The starting design is a 69-residue minibinder that lays three strands against a largely hydrophobic sheet of its target, a cupin domain-containing protein from Bacteroidota. All structures and binding outcomes here are computed, and none is measured.

Target sequence: MVKRKAEYESFEKEQALGFLYQRILTKSIKNSTVDIVLLELEPDATRPMVTTEAFEYKYILAGNIKYIFDDQEIELSAGDSLLFDGRLSHTPRNIGKDKAIMLIIYFFEETRA

Starting design: DEEELYEENKELFREILSAYGVSEEDAIFLPIRLIDEDGEYEMFVFVFVFKDEDGDYVIFVFVYRRRRR

This is the structural model for those sequences.
């Protein structure tokens, strides 16, 4: 499946000013849903800690991002990736001076969880 | 079987890049394999990411799900 920039569905979450989400693909395959999002994060953007009922894979396309968890922080640069259980409380922070861009893949398994 | 899917998608990646005039070193190929909790199904997600001539990201996604034995 091909998705071009003009086909992306842009959205913002209520508590995430400076977070521009672009949904690339949402596909349900029997008991699983894959949701693919491009996130652009402005340098001074912040959001509260959140949880998601999914595993989250993050691939940094540009910039420098710090992922903040309750007990640790993980710094990522372009080309780095991170897979974590989204049920852990988390939030990203752009620690660079330019817009950061990352690919997010959510893996939902509602019937097996 | 997973090697077959990987090679098919790697070849597709190269074909798409050629059509866009983009070299492999300037593009990203992400092969992701997930197995559900009881091991009954597996999911493969192949993501191709590169920039077009305008500097905008172009993203291709291929998702495969199939029953394991």
């Amino acid at each position: 499946m091909v998705k071009r920039k003009a086909e992306y569905e842009s959205f913002e979450k209520e508590q995430a000013l400076g977070f521009l989400y672009q949904r690339i693909l949402t596909k349900s395959i029997k008991n699983s849903t894959v949701d693919i999002v491009l996130l652009e994060l402005e340098p001074d953007a912040t959001r509260p800690m959140v949880t998601t009922e999914a595993f989250e894979y993050k691939y940094i396309l540009a910039g420098n991002i710090k992922y903040i968890f309750d007990d640790q922080e993980i710094e990522l640069s372009a080309g780095d990736s991170l897979l974590f259980d989204g049920r852990l409380s988390h939030t990203p922070r752009n620690i660079g001076k330019d817009k950061a861009i990352m690919l997010i893949i959510y893996f939902f398994e509602e019937t097996r969880a | 079987d997973e090697e077959e899917l990987y090679e098919e998608n790697k070849e597709l990646f190269r074909e798409i890049l050629s059509a866009y005039g983009v070299s492999e070193e300037d593009a990203i190929f992400l092969p992701i394999r997930l197995i559900d909790e009881d091991g009954e199904y597996e999911m493969f997600v192949f993501v191709f990411v590169f920039k077009d001539e305008d500097g905008d990201y172009v993203i291709f996604v291929f998702v495969y799900r199939r029953r394991r034995r």

Binder strand 1 sets I28, L30, I32 and L34 against the target's aromatic Y59, Y57 and F107. Strand 2 meets target V34, L103 and L61, while strand 3 makes a backbone hydrogen bond with target M1 and covers target I24, L25 and I36. Each candidate is built from, and compared with, the best design so far, called the parent.

The first swap is L34->Y, at a strand 1 leucine resting on target F107. The candidate is a better predicted binder and becomes the parent. Tyrosine keeps that contact, reaches target F55 and hydrogen bonds to target E109. Binder E37 also engages E109, though binder V63 loosens from target I29. The hydroxyl-tipped ring probably suits a site where aromatics border an acid.

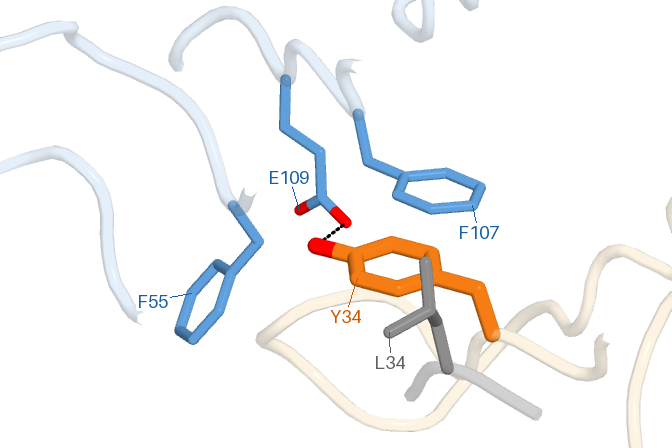
L34->Y beside target F55, F107 and E109, with the old side chain gray, the new one orange and target residues blue. These views use one predicted model apiece and draw its polar contacts as dashes; the text follows the consensus of the predictions, so the two can differ.

V47->F changes a strand 2 valine that touches target L103. It is predicted to be very harmful and is dropped. No reliable binding arrangement emerges, perhaps because a phenyl ring cannot fit between the sheets here.

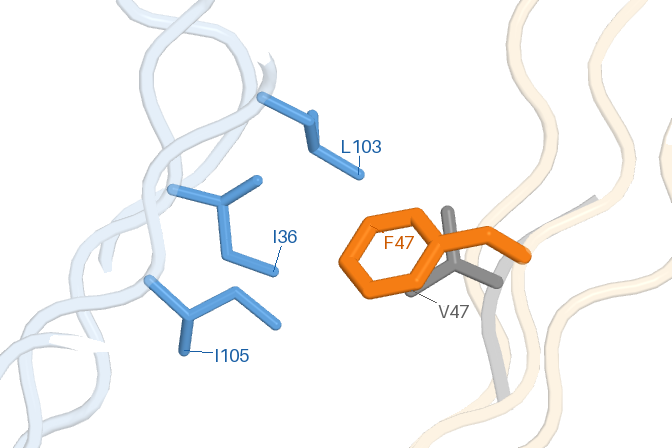
V47->F with target I36, L103 and I105.

F62->W alters a strand 3 residue with no consistent target contact. Predicted binding is essentially unchanged, and the parent stays. Tryptophan only grazes target M1, and contacts gained elsewhere, with target F55, I29 and S32, bring no clear benefit.

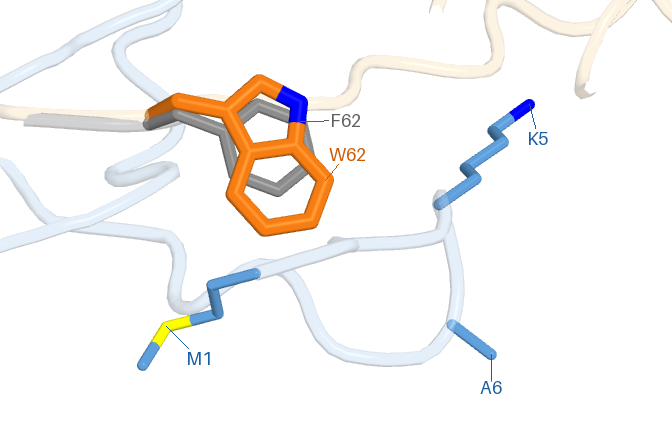
F62->W near target M1, K5 and A6.

In strand 1, I28->M replaces an isoleucine lying against target Y59. This candidate is a far poorer predicted binder and is set aside. Its placement on the target is uncertain. Flexible methionine may support the strand less well than isoleucine, whose branch next to the backbone (beta branching) favors an extended chain.

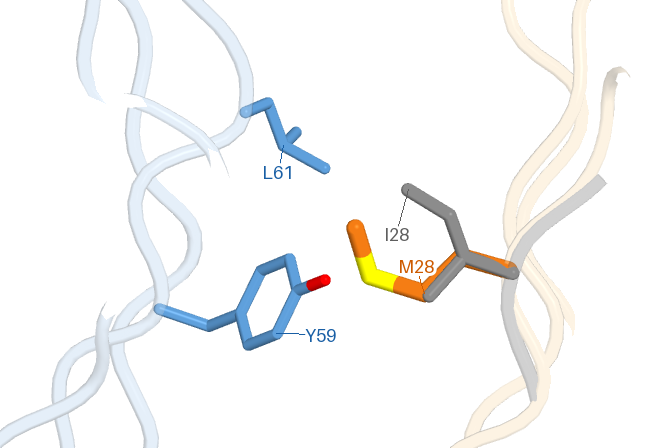
I28->M laid onto the parent's pose, with target Y59 and L61.

I32->V trims a carbon from the strand 1 side chain that meets target Y57. The swap is predicted to strengthen binding and is carried forward. Valine retains that partner and adds target I105 and F107, while binder I59 gains a backbone hydrogen bond with target K3 and binder R65 bonds to target S32. The smaller residue may let the sheets settle closer.

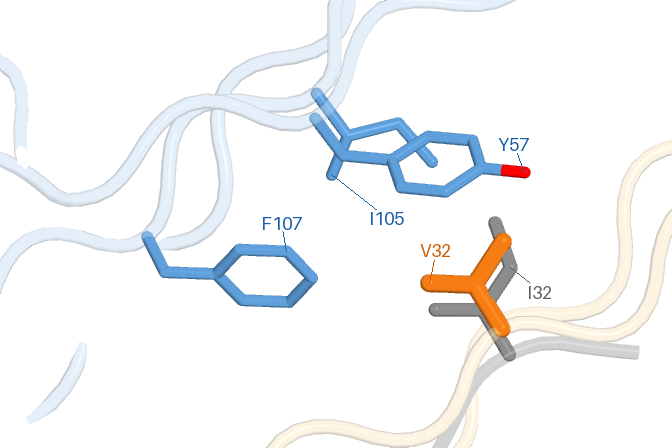
I32->V among target Y57, I105 and F107.

L30->I + V45->M + V61->M spans all three strands. Binder L30 touches target Y57 and Y59, binder V45 touches target F107, and binder V61 covers target L25 and I36 while pairing with the M1 backbone. Together the swaps are predicted to weaken binding greatly, and none is kept. There is no dependable complex to inspect. The longer methionines might crowd the interface, but no single swap can be blamed.

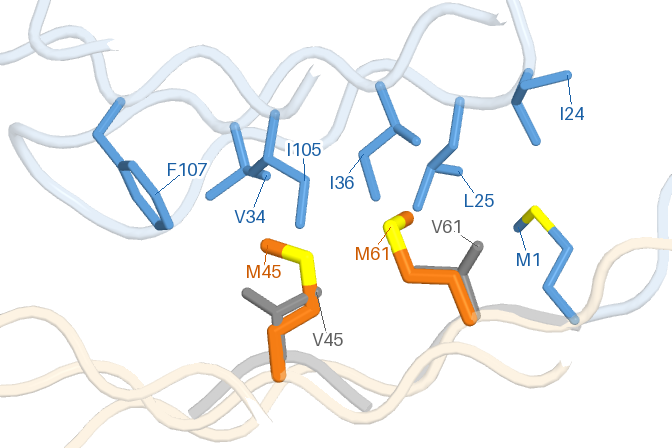
V61->M and V45->M overlaid on the parent's pose, with target M1, L25, I36, I105 and F107.

L30->F changes only the leucine lying on target Y57 and Y59. The result is a much poorer predicted binder, so the parent stands. No convincing docked position appears, suggesting that aromatic neighbors do not guarantee room for another ring.

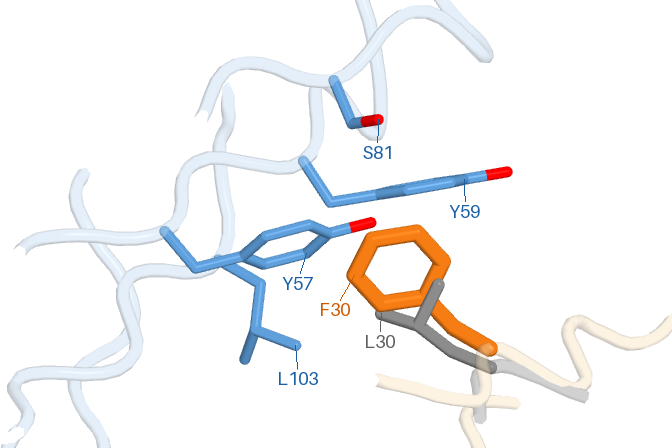
L30->F superimposed on the parent's pose, with target Y57, Y59, S81 and L103.

D36->L + V63->I replaces a loop aspartate close to the likewise negative target E109, and a strand 3 valine that skims target L25, I29 and V34. The pair is predicted to be helpful and enters the parent. Leucine rests on target E109, and isoleucine fits against target K27 and V34. Binder R65 trades its bond to target S32 for contact with K30, and binder V49 loses target L61. Less repulsion and fuller packing could both contribute.

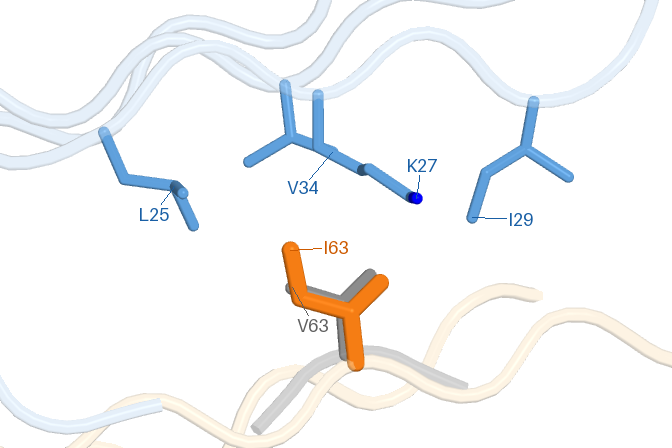
V63->I with target L25, K27, I29 and V34.

L36->H revisits the loop leucine now touching target E109. Predicted binding weakens, and leucine stays. Histidine still meets E109 and adds a hydrogen bond to target S32, so the contacts alone do not explain the loss.

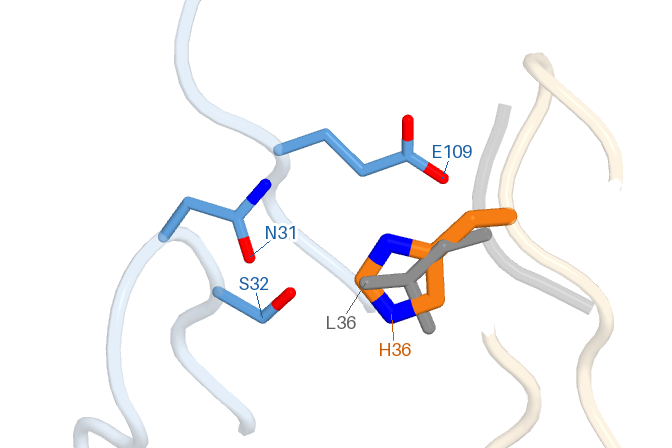
L36->H beside target N31, S32 and E109.

Next comes E37->S + M43->I + R65->Y. Binder E37 forms a salt bridge with target R87 and a backbone hydrogen bond to E109, but brings its charge near that acid. Binder M43 touches target V34. Binder R65 bonds to target N31 and lies against I29 and the similarly positive K30. This candidate is a better predicted binder and takes over as parent. Serine gives up the salt bridge, keeps the backbone bond and adds a side-chain hydrogen bond to target E109. Isoleucine holds target V34, tyrosine covers target I29 and K30, and binder V45 gains target I105. Removing like-charge pairings plausibly helps, though the swaps are not tested separately.

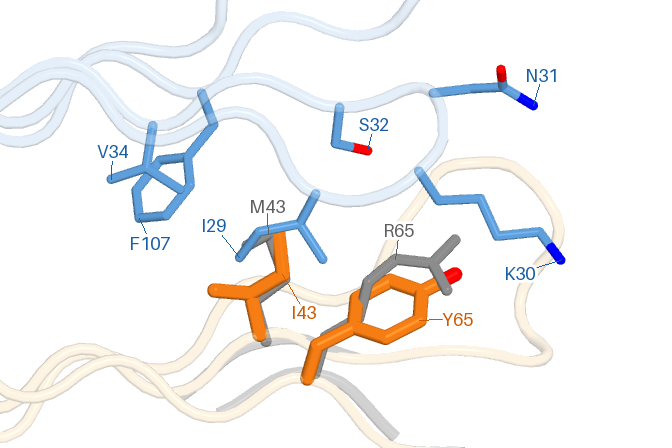
R65->Y and M43->I with target I29, K30, N31 and V34.

V61->A shortens the valine that covers target L25 and I36 and pairs with the M1 backbone. It is predicted to be harmless but is not adopted. The side-chain contacts vanish while the backbone hydrogen bond survives, so strand pairing may matter more here than packing.

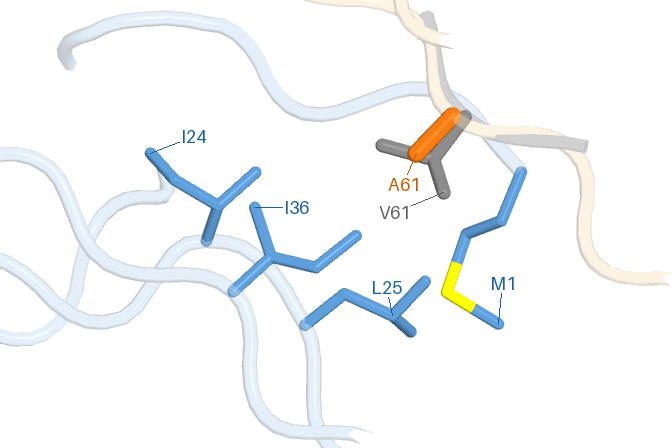
V61->A with target M1, I24, L25 and I36.

Y34->I exchanges the tyrosine spanning target F55, F107 and E109. Predicted binding falls sharply, and tyrosine is retained. Isoleucine reaches only F107. Binder V32 and V45 also lose target I105, and V45 loses F107, suggesting that the tyrosine helps seat its neighbors.

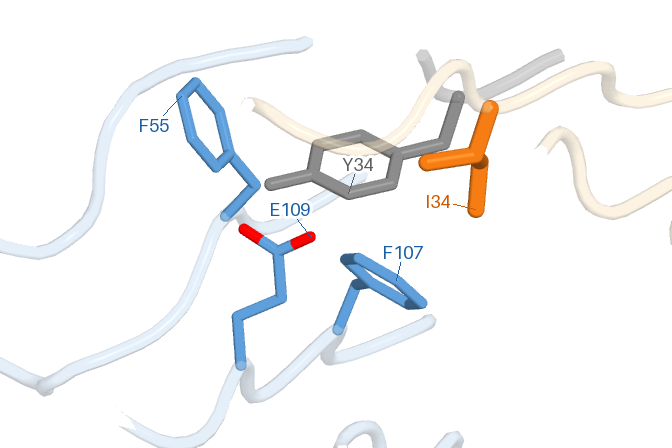
Y34->I beside target F55, F107 and E109.

S37->D + D56->L + F60->W alters the serine bonded to target E109, an aspartate salt-bridged to target K5, and a phenylalanine on target V2. The combination is predicted to be harmful and is discarded. Neither leucine nor tryptophan finds a steady partner, and binder Y57 loses its backbone hydrogen bond to target Y8. The new aspartate keeps the backbone bond to E109 but returns negative charge beside it, one possible cause among several.

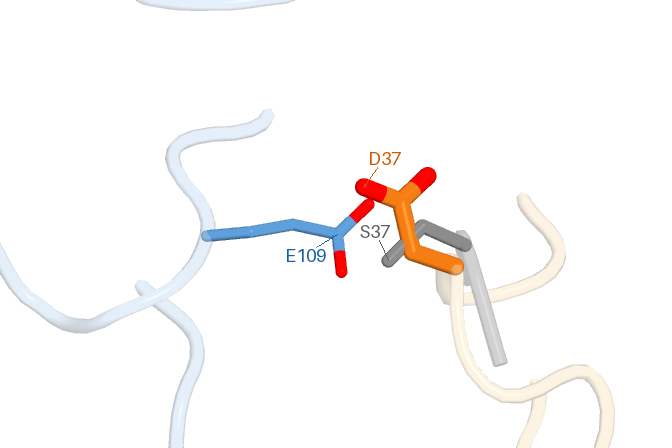
S37->D next to target E109.

D56->Q changes only the aspartate paired with target K5. The candidate is a comparable predicted binder, and the parent remains. Glutamine makes no lasting contact, and binder Y57 again loses its bond to target Y8. Both interactions seem dispensable, so their loss probably does not explain the previous result.

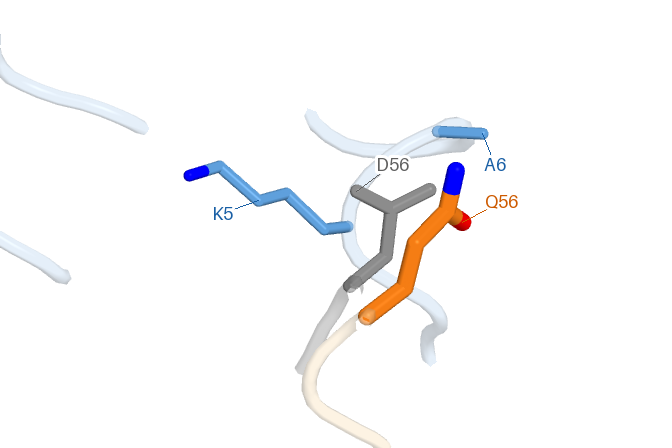
D56->Q near target K5 and A6.

On the binder's helix, Y20->E replaces a tyrosine that lies against target R4 and hydrogen bonds to it. The swap is predicted to be neutral and is not kept. Despite its opposite charge, glutamate does not steadily engage the arginine, and this contact appears to matter little.

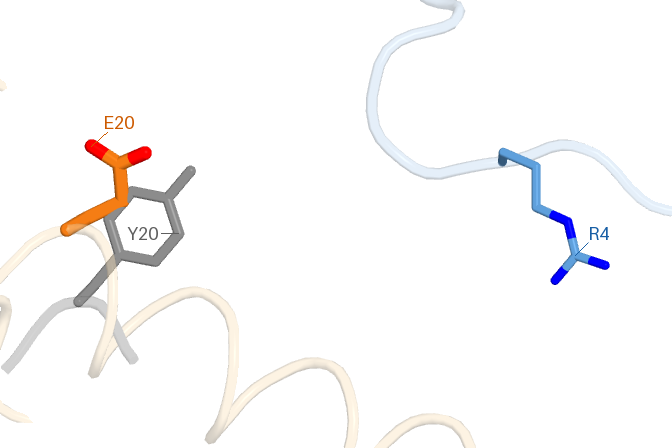
Y20->E with target R4.

In V45->F + D56->Y + I59->Q, the old valine touches target I105 and F107, the aspartate pairs with target K5, and the isoleucine meets target I24 while bonding to the K3 backbone. The candidate is a far poorer predicted binder and is rejected. The binder shifts: phenylalanine meets target V34 and F107, tyrosine reaches target L61, A62 and I101, and glutamine merely brushes target K3, R4 and Y8, without the backbone bond. Despite some new contacts elsewhere, binder V32, L36 and I43 lose target F107, E109 and V34, respectively. Added bulk or disrupted pairing could be responsible, but the effects cannot be separated.

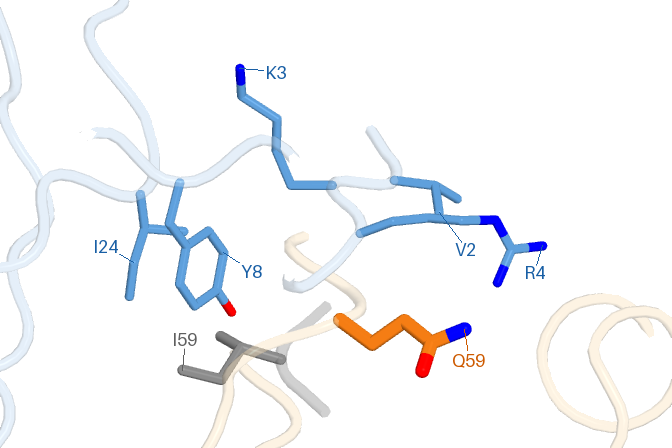
I59->Q with target V2, K3, R4, Y8 and I24.

The best design carries I32->V + L34->Y + D36->L + E37->S + M43->I + V63->I + R65->Y. It is a far better predicted binder than the start, with a confidently modelled interface.

Final design: DEEELYEENKELFREILSAYGVSEEDAIFLPVRYILSDGEYEIFVFVFVFKDEDGDYVIFVFIYYRRRR

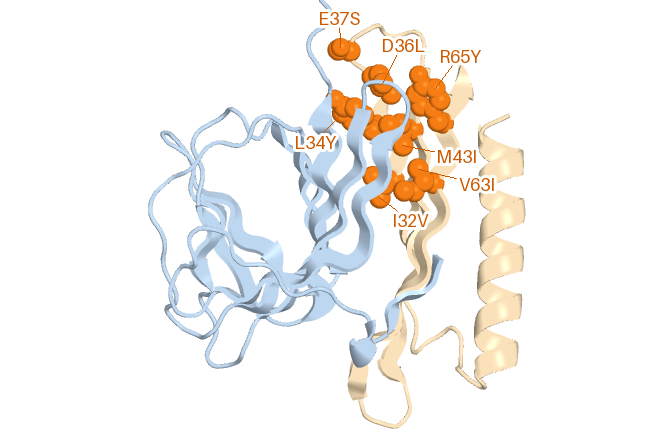
The whole final complex, with the target pale blue, the binder pale orange and side chains that differ from the start as orange spheres.

Against this target, the predictions favor a sheet of compact aliphatic side chains. Binder I28, L30, V32, V45 and V47 cover target Y57, Y59, L103, I105 and F107, and valine is preferred to isoleucine at binder position 32. Methionine at 28 and phenylalanine at 30 or 47 are best avoided. Larger residues at 45 are also suspect, though tested only in combinations.

At the edge of that patch, the predictions favor tyrosine at binder position 34, bridging target F55, F107 and E109. They also favor uncharged residues where like charges would meet: binder L36 (rather than histidine) and S37 by target E109, and binder Y65 by target K30, with binder I43 and I63 covering target V34. These latter preferences rest mostly on grouped swaps. Backbone pairing from binder positions 59 and 61 to target K3 and M1 looks worth preserving, while binder positions 20, 56, 61 and 62 each accept at least one other side chain with little predicted effect.